# A minibinder against a Burkholderiales pyridoxamine 5'-phosphate oxidase family protein

The surface that the binder covers on this target, a pyridoxamine 5'-phosphate oxidase family protein from Burkholderiales, combines several strands with adjoining helices and loops. Aromatic and methionine side chains lie there alongside acidic residues and exposed backbone groups.

Target sequence: MDQIFKDFVLQVIDGATDLTLATVRPDGYPQATTVSYAHDGLNLYVGIGKHSQKASNVRANNKVSLTINLPYQDWRDIKGLSMSALAQIVEDDAGIAAAKACLLKRFPQIAEWSDAPMAGEMAFLKITPQVISMLDYSKGFGHTEQVAA

The 92-residue minibinder meets this surface with its first and fourth helices and its C-terminus.

Starting binder sequence: SAELEAGKRRFIKLAMQLLKRLLKKIPPKSGKQKEHIEEVIEQADKIIEAVENGEPEEVIDELLDELMEMIEKYFPGHPKMKLFKMLMQMID

Predicted starting complex, target first:
Amino acid sequence: MDQIFKDFVLQVIDGATDLTLATVRPDGYPQATTVSYAHDGLNLYVGIGKHSQKASNVRANNKVSLTINLPYQDWRDIKGLSMSALAQIVEDDAGIAAAKACLLKRFPQIAEWSDAPMAGEMAFLKITPQVISMLDYSKGFGHTEQVAA
Amino acid sequence: SAELEAGKRRFIKLAMQLLKRLLKKIPPKSGKQKEHIEEVIEQADKIIEAVENGEPEEVIDELLDELMEMIEKYFPGHPKMKLFKMLMQMID
């Protein structure tokens, strides 16, 4: 990926705290939910309920889509991302530690979970972007570009 | 599935228990804030009871909506309540 595109993608990722995640249900309909996320480079990390519909969907079909949008007041300032990505539920100790570290760095208040029974009902997604669509209306109304991650 | 539904209810119950612990750590700044803390704890207890009694999802969802409205009204922007909002996003 060209560094100019990578810089824009990271700017948008850094500028928001929530993303909309679309997973695929067994009946073929997407489930779209809002989740808080952290990241390490382009890899995204999300906490989910271990027995949530999201967790079940990802186990059956790891292909996901997501959007990240910066807040704006003027429609000419619209900036955002749309991604096709692969999601995995992290099961190895090193991967779980990495996900927790990223989430704790961005949301220090989640330390309250680590010693609570609630922690046993949580899982972590690692989301790896495949194709990234960059939305940047400062370059013209509806301006989009795609890049392979 | 029955496993997904049971897991969701267990998640909700544990989230309510955590919320109560977080609220008990907030020193009230006034008698009014103390009342607000107590009202939110009471609502969390109603949700725990509804889960334990096997109440329909619609009843539990209504109680959760009321809880989230109370939290936004009484503790706008409070860091411990942001944590709780993040937990609620994980349910579905």
């Amino acid at each position: 990926m060209d560094q100019i595109f990578k810089d824009f993608v990271l700017q948008v990722i850094d500028g928001a705290t929530d993303l909309t995640l679309a997973t695929v249900r067994p009946d073929g309909y997407p489930q779209a939910t809002t989740v808080s996320y952290a990241h390490d480079g382009l890899n995204l990390y999300v906490g989910i309920g271990k027995h949530s519909q999201k967790a079940s969907n990802v186990r059956a079909n790891n292909k996901v889509s997501l959007t990240i949008n910066l807040p704006y007041q003027d429609w000419r300032d619209i900036k955002g991302l749309s991604m096709s990505a692969l999601a995995q539920i992290v099961e190895d100790d090193a991967g779980i530690a990495a996900a927790k570290a990223c989430l704790l760095k961005r949301f220090p208040q989640i330390a309250e979970w680590s010693d609570a029974p609630m922690a046993g009902e949580m899982a972590f997604l690692k989301i790896t972007p495949q194709v990234i669509s960059m939305l940047d209306y400062s370059k013209g109304f509806g301006h989009t570009e795609q890049v392979a991650a | 599935s029955a496993e997904l539904e049971a897991g969701k209810r267990r998640f909700i119950k544990l989230a309510m228990q955590l919320l109560k612990r977080l609220l008990k750590k907030i020193p009230p700044k006034s008698g009014k804030q103390k009342e607000h803390i107590e009202e939110v704890i009471e609502q969390a207890d109603k949700i725990i009871e509804a889960v334990e009694n096997g109440e329909p999802e619609e009843v539990i969802d209504e109680l959760l909506d009321e809880l989230m409205e109370m939290i936004e009204k009484y503790f706008p922007g409070h860091p411990k309540m942001k944590l709780f909002k993040m937990l609620m996003q994980m349910i579905d």

All structures and outcomes described here are computed predictions, not measurements. Each trial mutates the best binder so far, called the current lead, and is compared with it.

## The first helix and its neighbours

Trial 1 changes glycine 7 to glutamate and arginine 10 to tryptophan. The glycine grazes target His51 and Glu121, while the arginine forms a salt bridge with Glu121. The pair is predicted to make the binder inferior to the current lead. The tryptophan still rests against target Glu121 but cannot pair with its charge, and the new glutamate brings a like charge close by. Both changes probably suit this acidic site poorly.

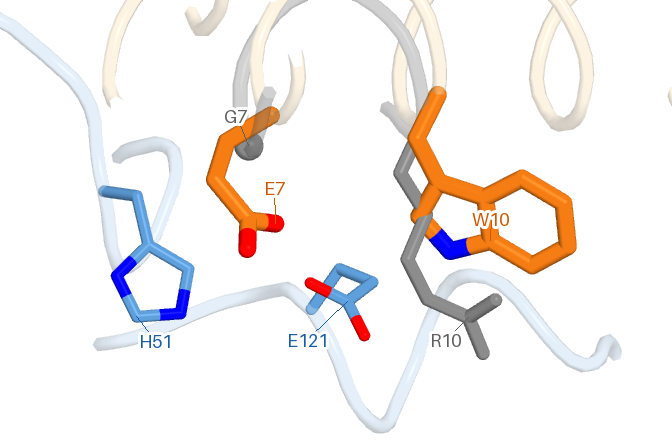
Binder glycine 7 to glutamate and arginine 10 to tryptophan beside target His51 and Glu121, with old side chains gray, new ones orange and target residues blue. Dashes in these pictures mark polar contacts in a single prediction; the text follows the consensus of the predictions, so the two can differ.

Trial 2 changes arginine 10 to tyrosine, arginine 21 to isoleucine and methionine 86 to leucine. Binder Arg10 holds its salt bridge, Arg21 skims target Ala116 and Pro117, and the methionine contacts target Ser36, Phe107 and Ile110. Predicted affinity goes down. The salt bridge disappears again, the isoleucine makes no lasting contact, and the shorter leucine misses target Ile110. Lost charge pairing and reach may both contribute.

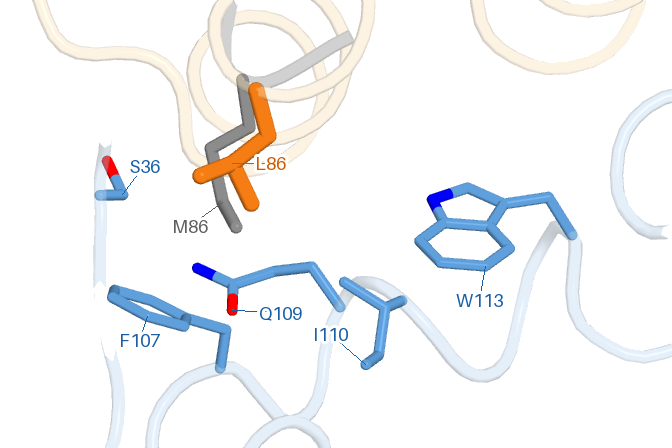
Binder methionine 86 to leucine near target Ser36, Phe107 and Ile110.

Trial 3 changes glutamate 3 to asparagine, leucine 14 to tyrosine and leucine 18 to tryptophan. On the target, the glutamate brushes His51, the first leucine meets Pro117, Met118 and Glu121, and the second meets Trp113. The variant's computed affinity seems about the same as the current lead's. The new tryptophan spreads across target Glu112, Trp113 and Ala116 through Met118, but binder Leu22 and Lys25 lose their hold on that glutamate, possibly cancelling the gain.

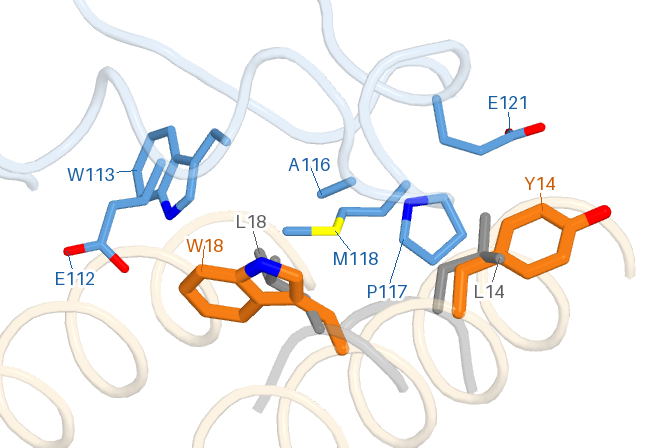
Binder leucine 14 to tyrosine and leucine 18 to tryptophan near target Trp113, Pro117 and Met118.

## The binder's termini and the rim around target Glu112

Trial 4 changes leucine 4 to phenylalanine and lysine 80 to threonine. The leucine lies against target His51 and Ser56, and the lysine pairs with target Glu112. The modelled association is about as strong as in the current lead. The phenylalanine covers target His51, Ser52 and Gln53, while the threonine makes no stable contact. Either the lost salt bridge matters little or the ring compensates.

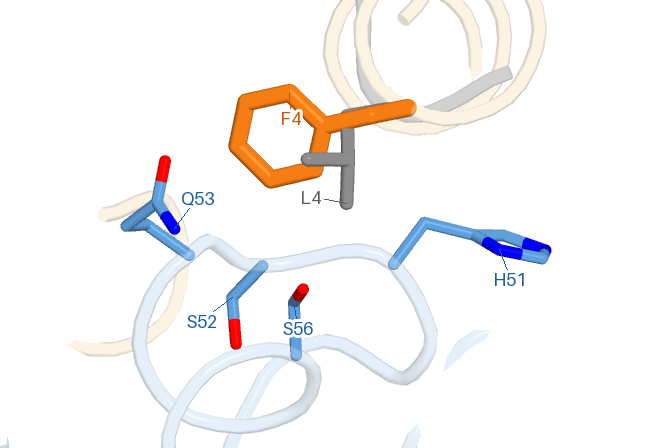
Binder leucine 4 to phenylalanine beside target His51, Ser52, Gln53 and Ser56.

Trial 5 changes arginine 21 to serine, valine 51 to isoleucine and aspartate 92 to asparagine. Only the aspartate is firmly engaged, through backbone hydrogen bonds to target Gln31, Gln53 and Lys54. This binder is expected to grip about as well as the current lead. The asparagine keeps those bonds, presumably because they depend on the backbone more than on side-chain charge.

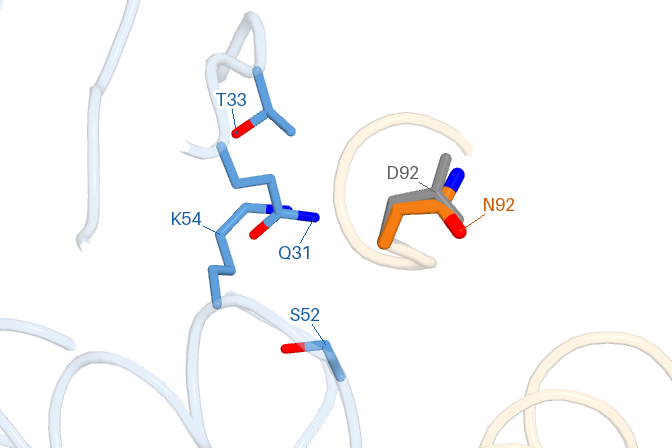
Binder aspartate 92 to asparagine near target Gln31 and Lys54.

Trial 6 changes arginine 21 to tryptophan and leucine 87 to methionine. The arginine is peripheral, whereas the leucine sits against target Trp113 and Met118. In predicted binding, the variant falls below the current lead. The methionine keeps the same partners, and the tryptophan settles against target Glu112, which loses its salt bridge to binder Lys25. That loss, or methionine's greater flexibility, could be responsible.

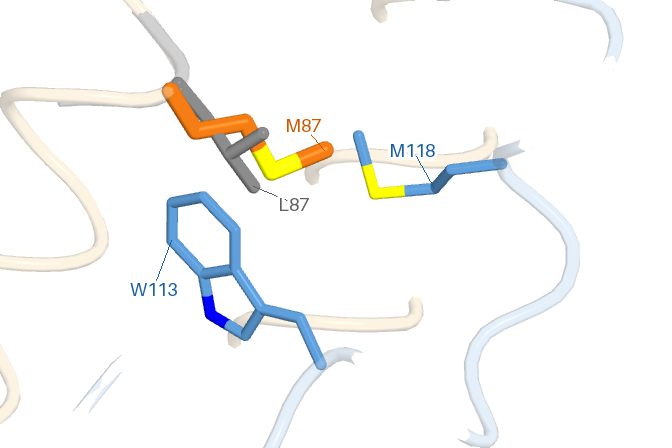
Binder leucine 87 to methionine beside target Trp113 and Met118.

Trial 7, still built on the starting design, changes leucine 4 to valine and leucine 18 to phenylalanine. The former touches target His51 and Ser56, the latter target Trp113. Predicted affinity rises, and both mutations are carried forward. The valine shifts to target Ser52 and Gln53, the phenylalanine spans target Glu112, Trp113 and Ala116 through Met118, and binder Arg21 gains a salt bridge to target Asp115. Broad aromatic packing, this time without losing the binder's Lys25 salt bridge, is a plausible reason, although neither mutation is tested alone.

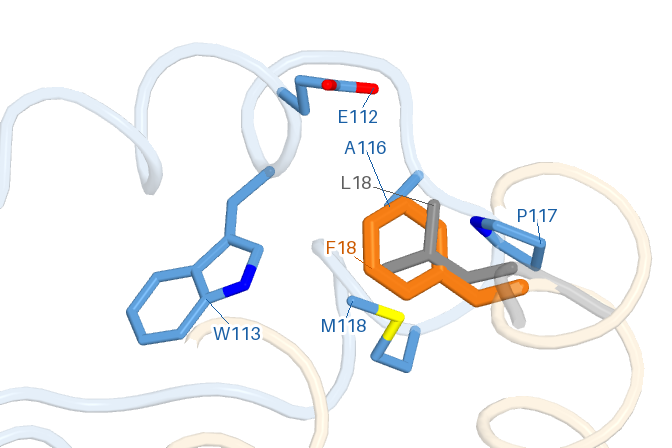
Binder leucine 18 to phenylalanine near target Glu112, Trp113, Pro117 and Met118.

Trial 8 changes leucine 22 to glutamine, lysine 82 to arginine and aspartate 92 to asparagine. The leucine only grazes target Glu112, the lysine has no stable partner, and the aspartate makes its backbone bonds. Computed affinity appears higher, and the variant becomes the current lead. The glutamine hydrogen-bonds to target Glu112, although binder Lys80 loses its salt bridge there. The arginine pairs with target Asp18 and lies along Phe107 and Gln109. Since the terminal bonds are unchanged, these new contacts are the likelier explanation.

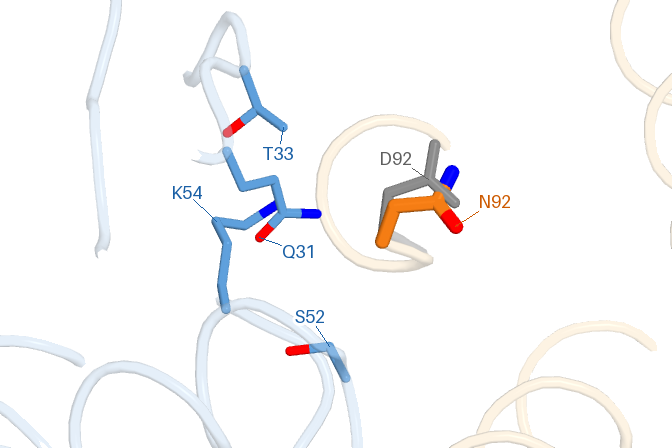
Binder aspartate 92 to asparagine with target Gln31, Thr33, Ser52 and Lys54.

## The hydrophobic patch at target Trp113 and Met118

Trial 9 changes leucine 14 to phenylalanine, phenylalanine 18 to tryptophan and leucine 83 to phenylalanine. The first two share target Pro117 and Met118, while the third contacts target Gln109, Ile110, Glu112 and Trp113. The modelled association is far weaker than in the current lead. Binder Trp18 hardly reaches the surface, and Phe83 retains only target Ile110 and Trp113. Because tryptophan packs broadly at position 18 in trial 3, crowding among the enlarged side chains seems likelier than a fault of tryptophan itself.

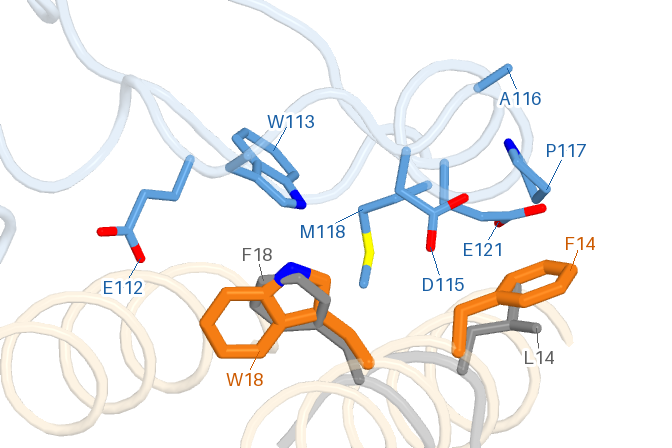
Binder leucine 14 to phenylalanine and phenylalanine 18 to tryptophan near target Trp113, Pro117 and Met118.

Trial 10 changes arginine 21 to phenylalanine and leucine 87 to alanine. The arginine skims target Asp115 through Pro117, and the leucine contacts target Trp113 and Met118. This binder is predicted to hold the target less well. The phenylalanine finds no steady partner and the alanine scarcely reaches the patch, probably leaving it underfilled.

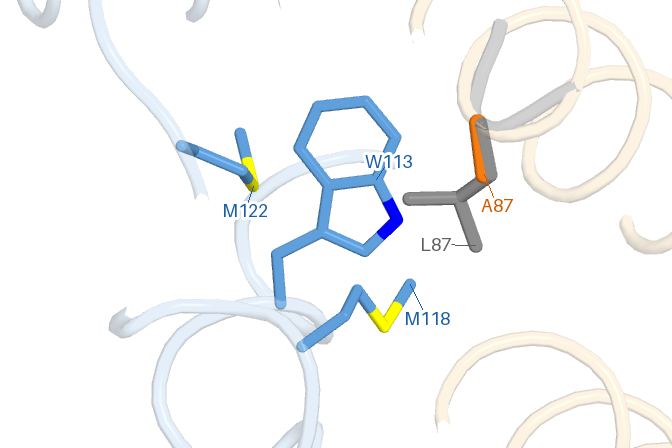
Binder leucine 87 to alanine near target Trp113, Met118 and Met122.

Trial 11 changes leucine 14 to phenylalanine and glutamine 22 to asparagine. The leucine rests on target Pro117 and Met118, and the glutamine bonds to target Glu112. The pair is expected to leave the binder far inferior to the current lead. The shorter amide loses its hydrogen bond. The new ring keeps the leucine's partners, but binder Phe11 loses target Met118 and binder Phe18 loses target Pro117. It may displace its neighbours in this lead, although trial 3 tolerates tyrosine here in a different background.

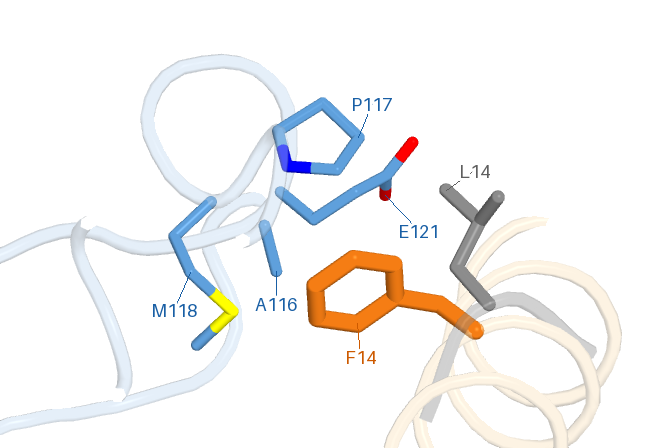
Binder leucine 14 to phenylalanine beside target Pro117 and Met118.

## The target's strands and the binder's C-terminal end

Trial 12 changes proline 79 to glutamine, arginine 82 to threonine and glutamine 89 to leucine. On the target, the proline brushes Gln109, the arginine pairs with Asp18, and the glutamine hydrogen-bonds to Ser36 and, through its backbone, Lys54. Predicted affinity drops. Binder Gln79 leans on target Gln109, but the threonine and leucine largely disengage, suggesting that this polar region needs long, hydrogen-bonding partners.

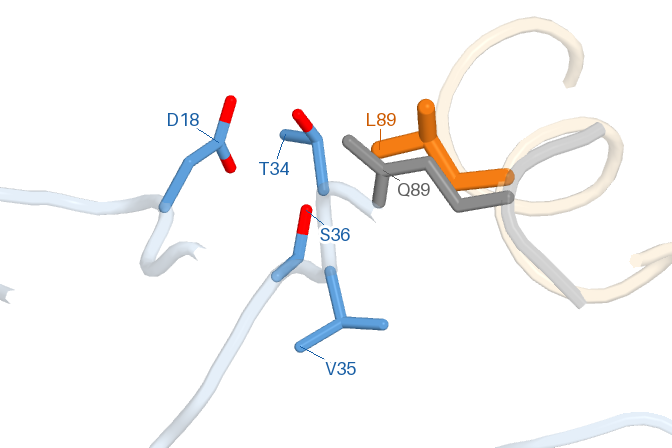
Binder glutamine 89 to leucine near target Asp18, Thr34, Val35 and Ser36.

Trial 13 changes phenylalanine 11 to leucine, methionine 90 to leucine and asparagine 92 to arginine. The ring covers target Gly49, Met118 and Glu121, the methionine meets target Gly47, Ile48, Trp113 and Met122, and the asparagine anchors the terminus. Computed affinity seems lower than the current lead's. Binder Leu90 preserves its contacts, but Leu11 keeps only target Glu121 and the arginine loses the terminal hydrogen bonds. These losses probably account for the decline, and suggest that side chains can affect even backbone bonding.

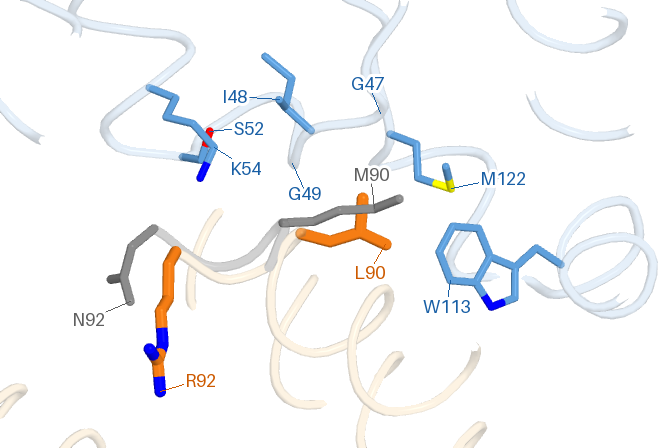
Binder methionine 90 to leucine and asparagine 92 to arginine near target Gly49, Lys54, Trp113 and Met122.

## The scaffold behind the interface and the fourth helix

Trial 14 changes glutamate 62 to glutamine, tyrosine 74 to leucine and methionine 81 to valine. None steadily touches the target. The modelled association is stronger, and all three mutations enter the current lead. The new residues also stay off the target, but binder Pro79 now contacts target Gln109 and makes a backbone hydrogen bond to it. A subtle repositioning of the fourth helix is possible, though direct contacts offer no explanation.

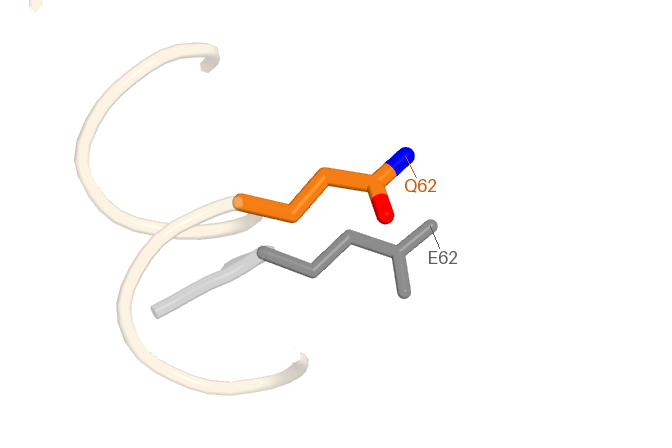
Binder glutamate 62 to glutamine, with no target residue close enough to draw.

Trial 15 changes lysine 73 to glutamate, leucine 83 to valine and leucine 87 to alanine. The lysine is off the interface, while both leucines meet target Trp113. This binder is expected to grip worse than the current lead. The valine loses target Glu112, the alanine again falls short of the patch, and the hydrogen bond from binder Pro79 disappears. Reduced hydrophobic filling is the likely cost.

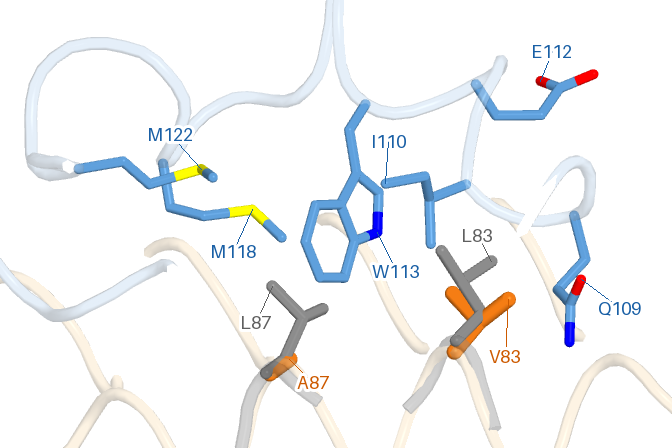
Binder leucine 83 to valine and leucine 87 to alanine near target Ile110, Trp113 and Met118.

Trial 16 changes glutamate 42 to alanine and alanine 44 to leucine, both in the second helix and without stable target contacts. Predicted binding is inferior to that of the current lead. Neither replacement engages the target, yet binder Pro79 and Leu83 both lose packing against target Gln109. The effect is presumably transmitted through the fold.

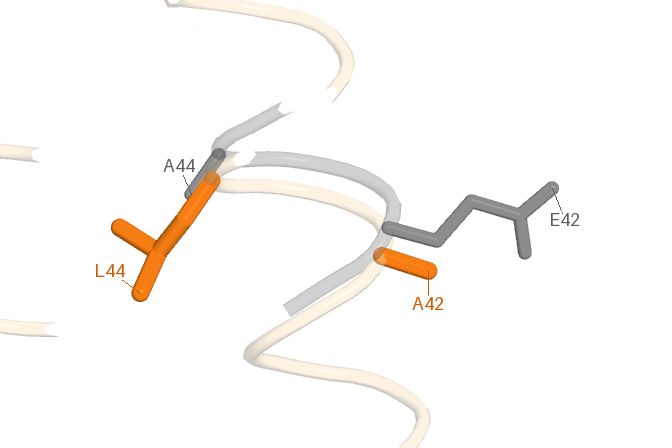
Binder glutamate 42 to alanine and alanine 44 to leucine, with no target residue close enough to draw.

## The interface as a whole

The best design is that of trial 14, which also carries the mutations of trials 7 and 8. It is predicted to bind far better than the starting design, and its interface is modelled with confidence.

Final binder sequence: SAEVEAGKRRFIKLAMQFLKRQLKKIPPKSGKQKEHIEEVIEQADKIIEAVENGEPEEVIDQLLDELMEMIEKLFPGHPKVRLFKMLMQMIN

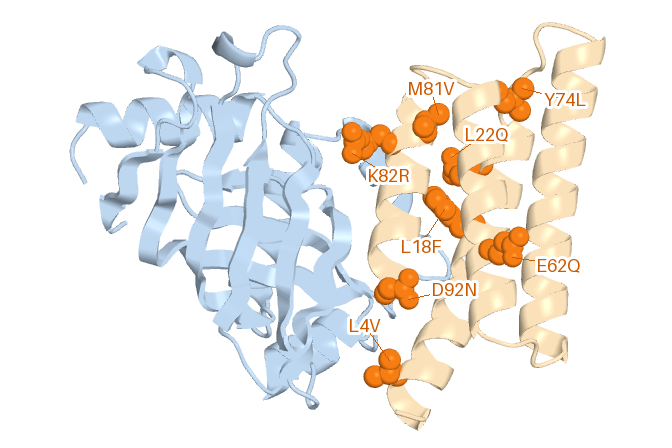
The final complex, with the target pale blue, the binder pale orange and side chains that differ from the start as orange spheres.

The predictions favor a closely fitted hydrophobic centre around target Trp113 and Met118, supplied by binder Phe11, Leu14, Phe18, Leu83, Met86, Leu87 and Met90. Around it they favor long polar side chains: binder Arg10 for target Glu121, binder Gln22 and Lys25 for target Glu112, binder Arg82 and Lys85 for target Asp18, and binder Gln89 for target Ser36. Asparagine or aspartate at binder position 92 preserves the terminal backbone bonds.

Because the mutations come in groups, individual preferences remain inferences. On that basis, the predictions disfavor removing the binder's positive charge at position 10, placing an acid beside target Glu121, shrinking binder Leu83 or Leu87, shortening the polar side chains at 22 and 82, and crowding phenylalanine into position 14 next to an aromatic residue at 18.